# A nanobody against the strand edge and helices of an oxidoreductase

The target is an oxidoreductase from Alphaproteobacteria, possibly a single domain of it: MVDHLRQADDAVLINVTSGLAFVPMPKAATYSATKAAIHSYTVSLRKLLADQVEVIELAPPGVQTELTPGQSHREGYMPLYDFITESMAQFAQDPTPEEVLVENVKPLRHAEKDGSFDQKLEMIASR

The starting binder is a nanobody of 122 residues: QVQLQESGGGLVQAGGSLRLSCAASGNISSFLYLGWYRQAPGKEREFVASIILNYPPNYADSVKGRFTISRDNAKNTVYLQMNSLKPEDTAVYYCAVFLIGGYNPDQLFLYWGQGTQVTVSS

The two are predicted to dock like this:
Amino acid sequence: MVDHLRQADDAVLINVTSGLAFVPMPKAATYSATKAAIHSYTVSLRKLLADQVEVIELAPPGVQTELTPGQSHREGYMPLYDFITESMAQFAQDPTPEEVLVENVKPLRHAEKDGSFDQKLEMIASR
Amino acid sequence: QVQLQESGGGLVQAGGSLRLSCAASGNISSFLYLGWYRQAPGKEREFVASIILNYPPNYADSVKGRFTISRDNAKNTVYLQMNSLKPEDTAVYYCAVFLIGGYNPDQLFLYWGQGTQVTVSS
């Protein structure tokens, strides 16, 4: 993977995490833990590949898709079309942000920095 | 690995038409996004048109009614038909594709084409 990407001047590596990487969902503990691991790995890859490959983290909020039963209509979930549209607007920036964050995910992504982590965790746990 | 090749740019008089092509080759999985962007000298890159999954195309207000994005799935090619061209459309046009990574669903790839120059003379 890494050596393969080093030969592609026009490619951007995008690792997909989740808002749940930053404030876990207890009912989805394994999923949340997996996404946190991908976040940590992405931070390392960016340092290792800094002058060779652009490494971007995409951290979705809950996104309404056809792939998960009921997810396309869940409260608080963002429509897939809107998610892709907002994300691509950021990928088109020069430079592209190291973390592509739609507005709906920022409360989770920044919860620890903003001092709201326990509040967000309690809110996610009640679901 | 995916390679993108744009073509179809050139010099055209105002009011004329051009058709841009962006051919994708290589190990192609599934497209999440197919898009055209443009960048004029001294300006930031701006959105022109896109196809997201199987949803209807989306257009920047400045090109609605004049430009049409389309795709040919058999050829893995996206097109931009540009009619009623204006000098303000002069720019380098880039295609962009957003793909799901092959065997790793947590990994995506964004590829940009090299760009094709469109020049609209008055």
């Amino acid at each position: 993977m890494v050596d393969h990407l080093r030969q592609a001047d026009d490619a951007v590596l995008i690792n997909v995490t989740s808002g749940l990487a930053f404030v876990p969902m207890p009912k989805a503990a394994t999923y949340s833990a997996t996404k946190a691991a991908i976040h940590s790995y992405t931070v390392s890859l960016r340092k290792l590949l800094a002058d060779q490959v652009e490494v971007i983290e995409l951290a979705p909020p809950g996104v309404q898709t056809e792939l998960t039963p009921g997810q396309s209509h869940r409260e608080g979930y963002m429509p897939l079309y809107d998610f892709i549209t907002e994300s691509m607007a950021q990928f088109a920036q020069d430079p592209t942000p190291e973390e592509v964050l739609v507005e709906n995910v920022k409360p989770l992504r920044h919860a620890e920095k903003d001092g709201s982590f326990d509040q967000k965790l309690e809110m996610i746990a009640s679901r | 690995q995916v390679q993108l090749q744009e073509s179809g740019g050139g010099l055209v008089q105002a009011g004329g038409s051009l058709r841009l092509s962006c051919a994708a080759s290589g190990n192609i999985s599934s497209f999440l996004y197919l898009g055209w962007y443009r960048q004029a000298p001294g300006k930031e890159r701006e959105f022109v048109a896109s196809i997201i999954l199987n949803y209807p195309p989306n257009y920047a207000d400045s090109v609605k009614g004049r430009f049409t994005i389309s795709r040919d799935n058999a050829k893995n090619t996206v097109y931009l038909q540009m009619n009623s061209l204006k000098p303000e459309d002069t720019a380098v046009y880039y295609c962009a594709v957003f793909l799901i990574g092959g065997y790793n669903p947590d990994q995506l790839f964004l590829y940009w084409g090299q760009g094709t120059q469109v020049t609209v003379s008055s």

Residues are numbered sequentially along each chain, not by an antibody scheme. Every structure here is computed, and every binding outcome is inferred from those structures rather than measured.

The site has two parts. One is a target strand, along which the nanobody lays its third binding loop, CDR3, and the start of the following framework. Binder Asp106, Leu108, Leu110 and Trp112 form backbone hydrogen bonds with target Val16, Ile14, Val12 and Asp10, respectively. The other is a helical surface bearing target Tyr81, Ile84, Met88, Phe91 and Ala92, met by side chains from all three binder loops and the framework.

Each step makes one or more swaps in the template, the best design so far, and is compared with it. Swaps carry forward only when the variant becomes the new template.

## CDR3 and its neighboring loops

If the binder takes on Phe109Tyr, its engagement with the target is predicted to be impaired. Phe109 rests against target Leu5 and Leu13, whereas the tyrosine keeps only Leu13. The added hydroxyl may sit less comfortably on this nonpolar patch, at least in this template, which stays as it is.

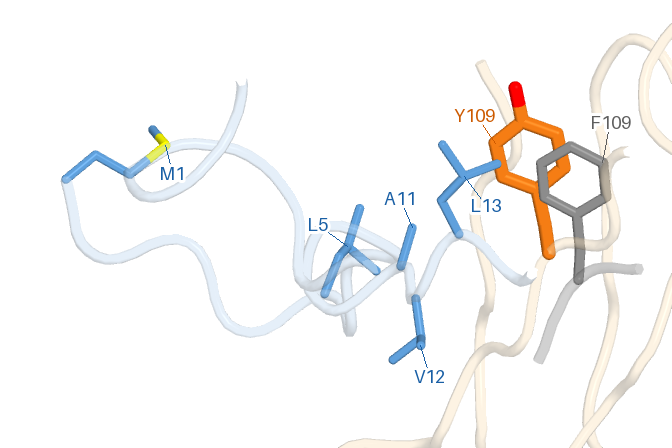
Phe109Tyr beside target Met1, Leu5, Ala11, Val12 and Leu13, with the old side chain gray, the new one orange and target residues blue. The close-ups each come from a single predicted structure, whose polar contacts are dashed; the text counts only contacts that most of the models share.

With Tyr55His, Asp106Val and Tyr111Trp engineered into the binder, the target is expected to find it a looser partner. Binder positions 55 and 111 still touch target Tyr81 and Ala11. Val106, however, only grazes the strand, giving up the aspartate's backbone bond to target Val16, salt bridge to Lys35 and packing against Ile38. That loss plausibly outweighs new contacts elsewhere, such as binder Pro105 on target Ile38, although the swaps are not separated.

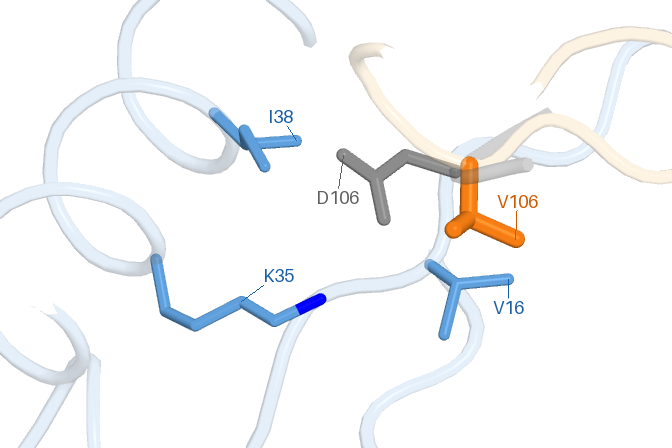
Asp106Val with target Val16, Lys35 and Ile38.

Following Tyr33Asp, Tyr55Phe and Tyr111Trp, predicted binding is greatly reduced. The original tyrosines lie against target Met88, Tyr81 and Ala11, respectively, but the variant cannot be placed reliably, so its contacts are unknown. A carboxylate facing the nonpolar methionine is a reasonable suspect.

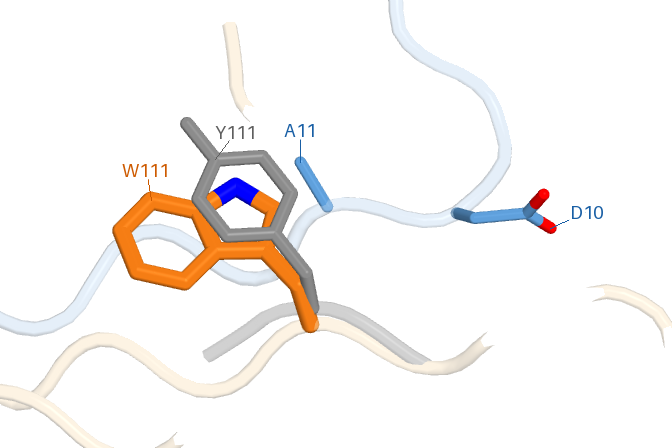
Tyr111Trp near target Asp10 and Ala11, with the variant laid onto the template's pose.

The computed effect of Leu110Gln is strongly unfavorable for binding. Leu110 joins both parts of the site: its backbone pairs with target Val12 while its side chain nestles against Met88 and Phe91. With glutamine, no dependable arrangement of the complex emerges. Since glutamine could make the same backbone bond, the likely fault is a polar amide in a hydrophobic niche.

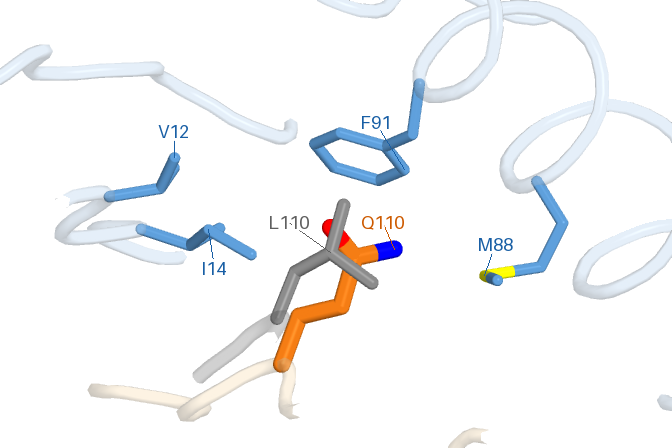
Leu110Gln among target Val12, Ile14, Met88 and Phe91.

## The surface around target Met88

If Tyr33Lys is introduced, the predicted verdict for binding is impairment. The CDR1 tyrosine covers target Met88, and the lysine variant has no well-defined position on the target. This lone swap suggests that a flexible, charged side chain is a poor substitute for a broad ring against methionine.

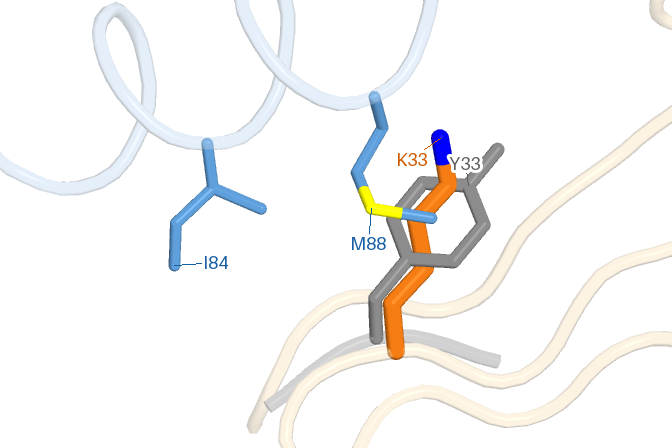
Tyr33Lys facing target Ile84 and Met88.

With Tyr33Leu, Leu108Ile and Leu110Ile, modelled affinity sinks below the template's. The binder shifts, and Leu33 reaches target Ile84 as well as Met88. Both isoleucines find hydrophobic partners, Ile108 on target Val16, Leu58 and Phe83, and Ile110 on Phe91, but the backbone bonds to target Val12, Ile14 and Val16 disappear. Branching next to the backbone may disturb the strand pairing even though hydrophobicity is conserved.

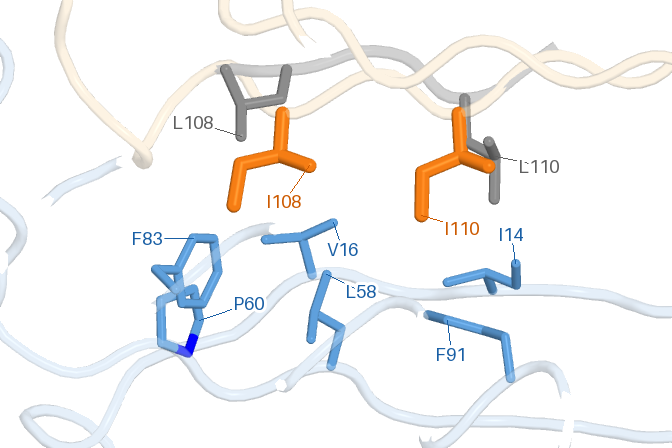
Leu108Ile and Leu110Ile near target Ile14, Val16, Leu58, Phe83 and Phe91, with the old binder laid onto the new pose.

## The strand edge and target Lys35

If the binder takes on Gln107Val and Leu110His, its engagement is expected to be severely impaired. In the template, Gln107 lies on target Leu13 and hydrogen-bonds to Asn15, a bond that a valine side chain cannot make. Histidine meanwhile brings a polar ring to the position facing target Met88 and Phe91. The variant yields no trustworthy pose, echoing Leu110Gln, though either swap could contribute.

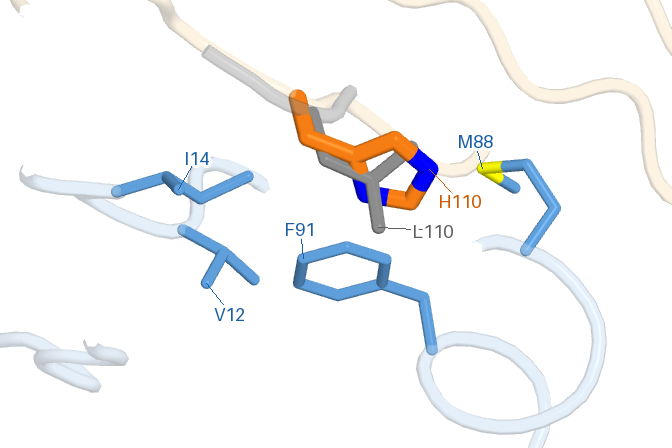
Leu110His among target Val12, Ile14, Met88 and Phe91, with the variant laid onto the template's pose.

Engineering in Asp106Arg, Gln107Trp and Leu108Met gives the target a looser predicted partner. Arg106 holds no lasting contact, perhaps because it is repelled by target Lys35, which the aspartate attracts. Trp107 leans on target Met1 and Asn15 without the former hydrogen bond. Met108 touches target Val16 but loses both packing and backbone pairing with Ile14. This end of the paired strand appears to peel away.

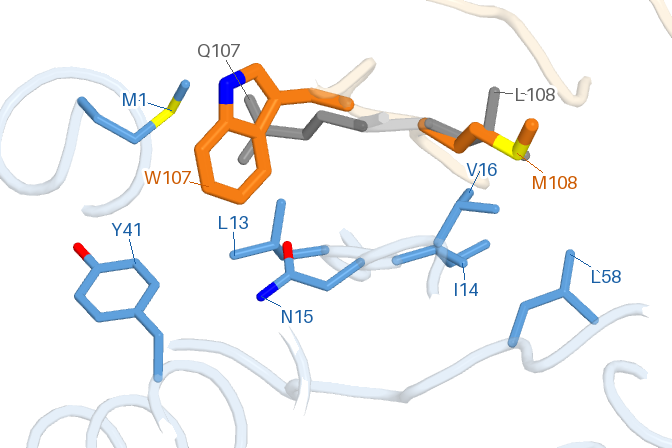
Leu108Met and Gln107Trp with target Met1, Leu13 through Val16, Tyr41 and Leu58.

Following Leu53Asn, Asp106Asn and Phe109Leu, computed binding is essentially unaltered. Asn106 preserves the backbone bond to target Val16 and the packing on Ile38, and replaces the salt bridge to Lys35 with a hydrogen bond. A small polar group may therefore suffice without a charge. Leu109 keeps target Leu13 but not Leu5, Asn53 gives up only a glancing touch on target Leu80 and Ile84, and binder Trp112 gains target Met88. The starting design remains the template.

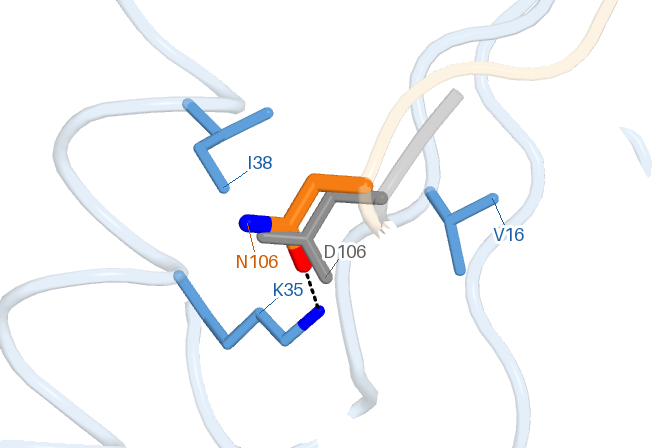
Asp106Asn with target Val16, Lys35 and Ile38.

## Where the helical face meets the strand

The joint effect of Tyr33Phe, Tyr55Arg and Phe109Tyr is predicted to be favorable for binding. Phe33 stays on target Met88, and Arg55 retains target Tyr81 while adding a salt bridge to Glu66. Binder Leu32 and Leu53 also settle onto target Ile84. Tyr109 again touches target Leu13 without Leu5. Because that swap is unfavorable alone, the gain probably comes from the others, but all three enter the new template.

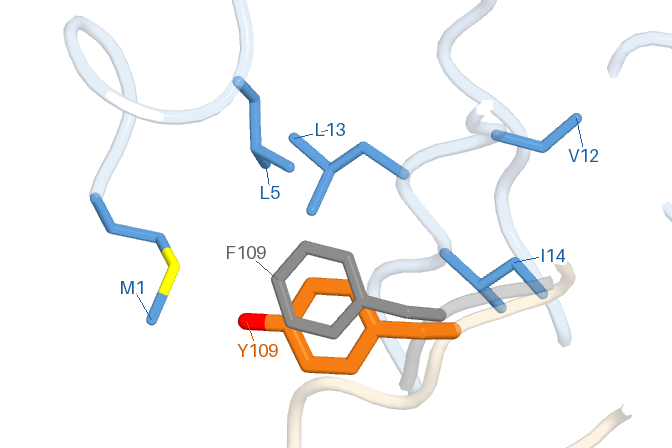
Phe109Tyr beside target Met1, Leu5, Val12, Leu13 and Ile14.

If Phe98Leu is introduced, the modelled verdict is improvement. The CDR3 phenylalanine touches target Ile14, Met88 and Phe91, whereas leucine touches only Met88, so the contacts do not explain the gain. Possibly a smaller hydrophobic side chain leaves its neighbors more room to settle. Leu98 is carried forward.

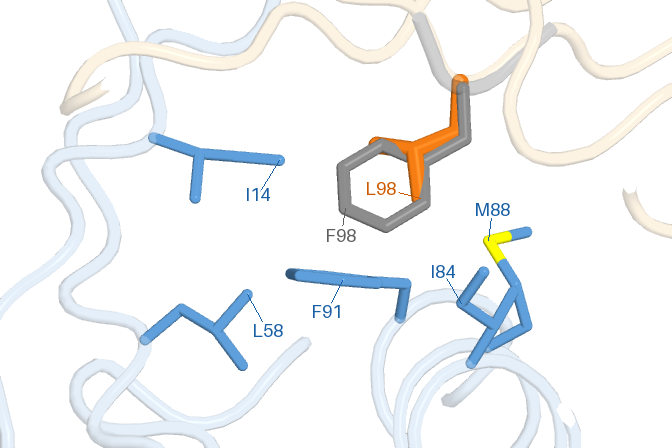
Phe98Leu with target Ile14, Leu58, Ile84, Met88 and Phe91.

With Gly101Asp and Leu108Met, predicted affinity rises above the template's. Binder position 101 has no persistent target contact before or after. Met108 keeps the backbone bond to target Ile14 and the packing on Ile14 and Val16, and its longer, flexible side chain also reaches target Leu58. Binder Gln107 gains a hydrogen bond to the backbone of target Ile14, and Trp112 recovers its starting bond to target Asp10.

Methionine thus fits this position, which suggests that its earlier poor showing reflects the accompanying swaps or the different template. Its share of the gain is not isolated, and both swaps join the template.

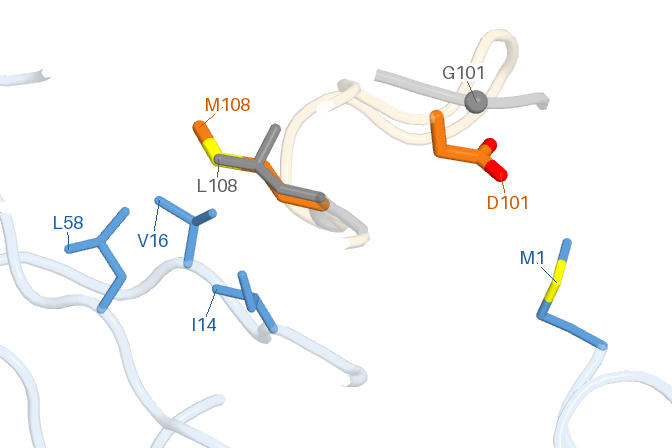
Leu108Met and Gly101Asp with target Met1, Ile14, Val16 and Leu58.

## The loops over target Ile84

If the binder takes on Phe33Tyr, its engagement is expected to be preserved. Either ring lies across target Ile84 and Met88, so the aromatic surface seems to matter more than the hydroxyl. This also hints that Tyr55Arg, rather than Tyr33Phe, drives their earlier shared gain. The template keeps Phe33.

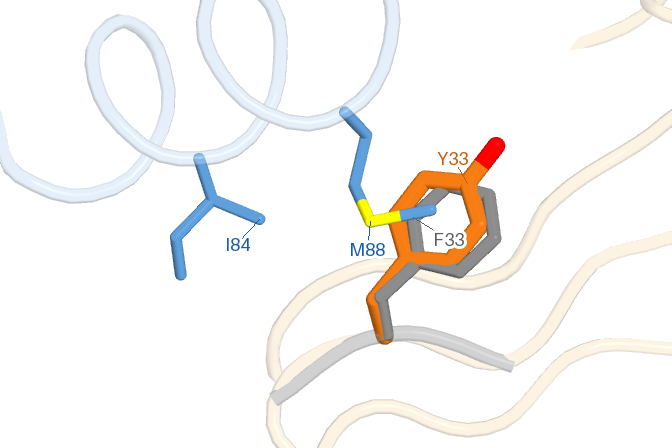
Phe33Tyr facing target Ile84 and Met88.

With Phe33Leu and Leu98Gly engineered in, the target is predicted to find the binder a much looser partner. Leu33 holds target Met88 but loses Ile84, and Gly98 has no side chain to offer Met88. Binder Leu32, Ile52 and Leu53 also part from target Ile84, Thr85 and Leu80, respectively. New packing by binder Asn58 and Trp112 does not compensate. Shrinking both residues probably hollows out the hydrophobic cluster, and glycine may also loosen the base of CDR3.

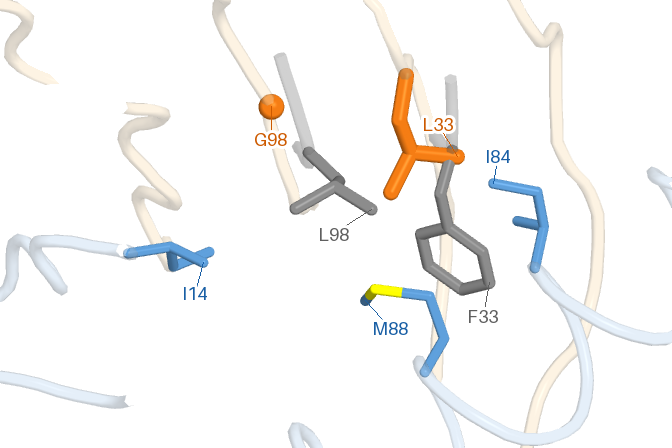
Phe33Leu and Leu98Gly with target Ile14, Ile84 and Met88.

Following Leu53Arg, modelled binding is about the same, and the template stands. The CDR2 leucine touches target Leu80, Tyr81 and Ile84, while arginine finds no stable partner, and binder Ile52 loses target Thr85. The lost contacts do not account for the level outcome; this packing may simply contribute little.

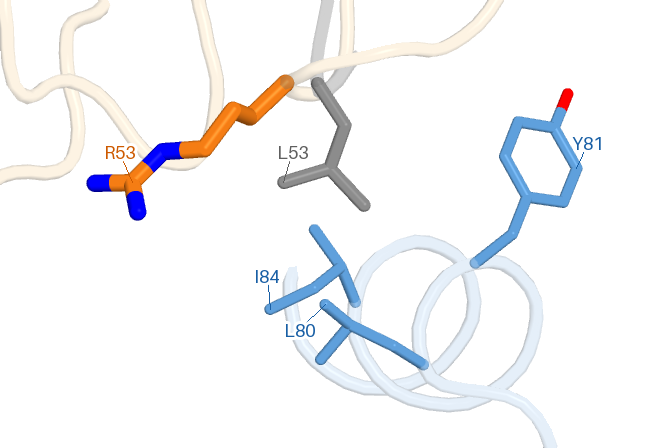
Leu53Arg near target Leu80, Tyr81 and Ile84.

The computed effect of Phe33Pro with Pro105Val is strongly unfavorable for binding. Pro33 abandons target Ile84 and Met88, while Val105 loses only a faint brush with target Val16. The binder shifts, bringing its Leu34 and Trp112 onto target Met88 and its Arg45 onto Ala92, as its Leu32, Ile52 and Leu53 shed helical contacts. Proline at 33 is the likelier cause, since it removes the aromatic ring and constrains the backbone, but Val105 could also reshape CDR3.

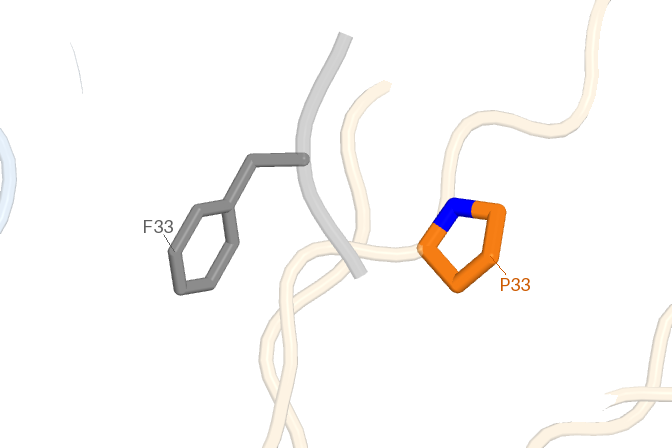
Phe33Pro, with the old binder laid onto the new pose.

## The patch around target Leu13

If Pro56Ala, Asp101Glu and Tyr109Gly are introduced, the predicted verdict is impairment. Binder positions 56 and 101 have no firm target contact before or after, with Ala56 merely skimming target Tyr81. Tyr109, which in this template covers both target Leu5 and Leu13, gives way to a glycine that just grazes Val12. Binder Gln107 also loses its hydrogen bonds to target Ile14 and Asn15. A side chain at 109 may both cover the patch and steady the adjoining strand.

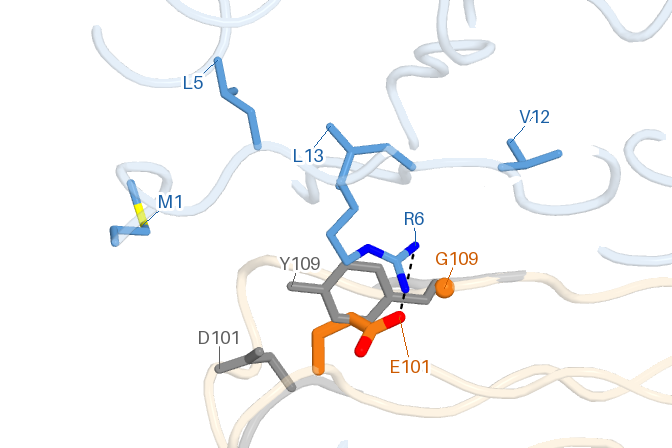
Tyr109Gly and Asp101Glu with target Met1, Leu5, Arg6, Val12 and Leu13.

## The whole interface

The best design carries Tyr33Phe, Tyr55Arg, Phe98Leu, Gly101Asp, Leu108Met and Phe109Tyr. It is predicted to bind far better than the starting nanobody, and its interface is modelled with confidence.

Its sequence is: QVQLQESGGGLVQAGGSLRLSCAASGNISSFLFLGWYRQAPGKEREFVASIILNRPPNYADSVKGRFTISRDNAKNTVYLQMNSLKPEDTAVYYCAVLLIDGYNPDQMYLYWGQGTQVTVSS

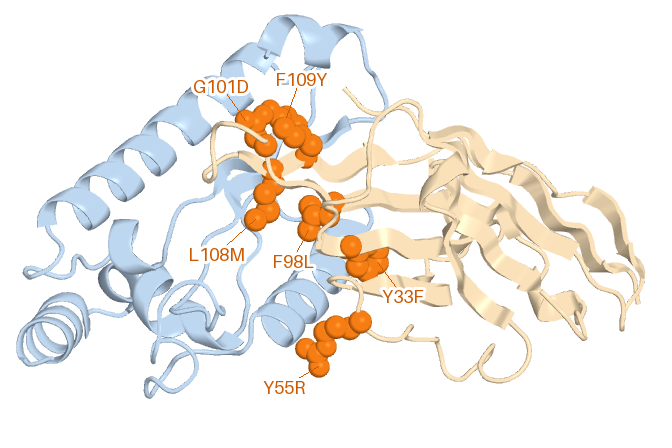
The final complex, with the target pale blue, the binder pale orange and side chains that differ from the start as orange spheres.

The predictions favor a binder whose residues 106 to 112 pair with the target strand while hydrophobic side chains cover the helical face. Position 110 is best served by leucine against target Met88 and Phe91, and 108 by methionine or leucine against target Ile14 and Val16. Position 106 suits aspartate or asparagine facing target Lys35, 107 a hydrogen-bonding glutamine, and 109 a substantial side chain over target Leu13.

Over the helical face, they favor phenylalanine or tyrosine at binder position 33 and leucine over phenylalanine at 98. Arginine at 55 is compatible with packing on target Tyr81, although its salt bridge to Glu66 does not persist in the final model, and position 53 tolerates polar replacements. The predictions argue against polar residues at 110, charge or proline at 33, and valine or arginine at 106, as well as paired isoleucines at 108 and 110 and glycine at 98 or 109. Of these warnings, those resting on the single swaps Leu110Gln and Tyr33Lys are the firmest.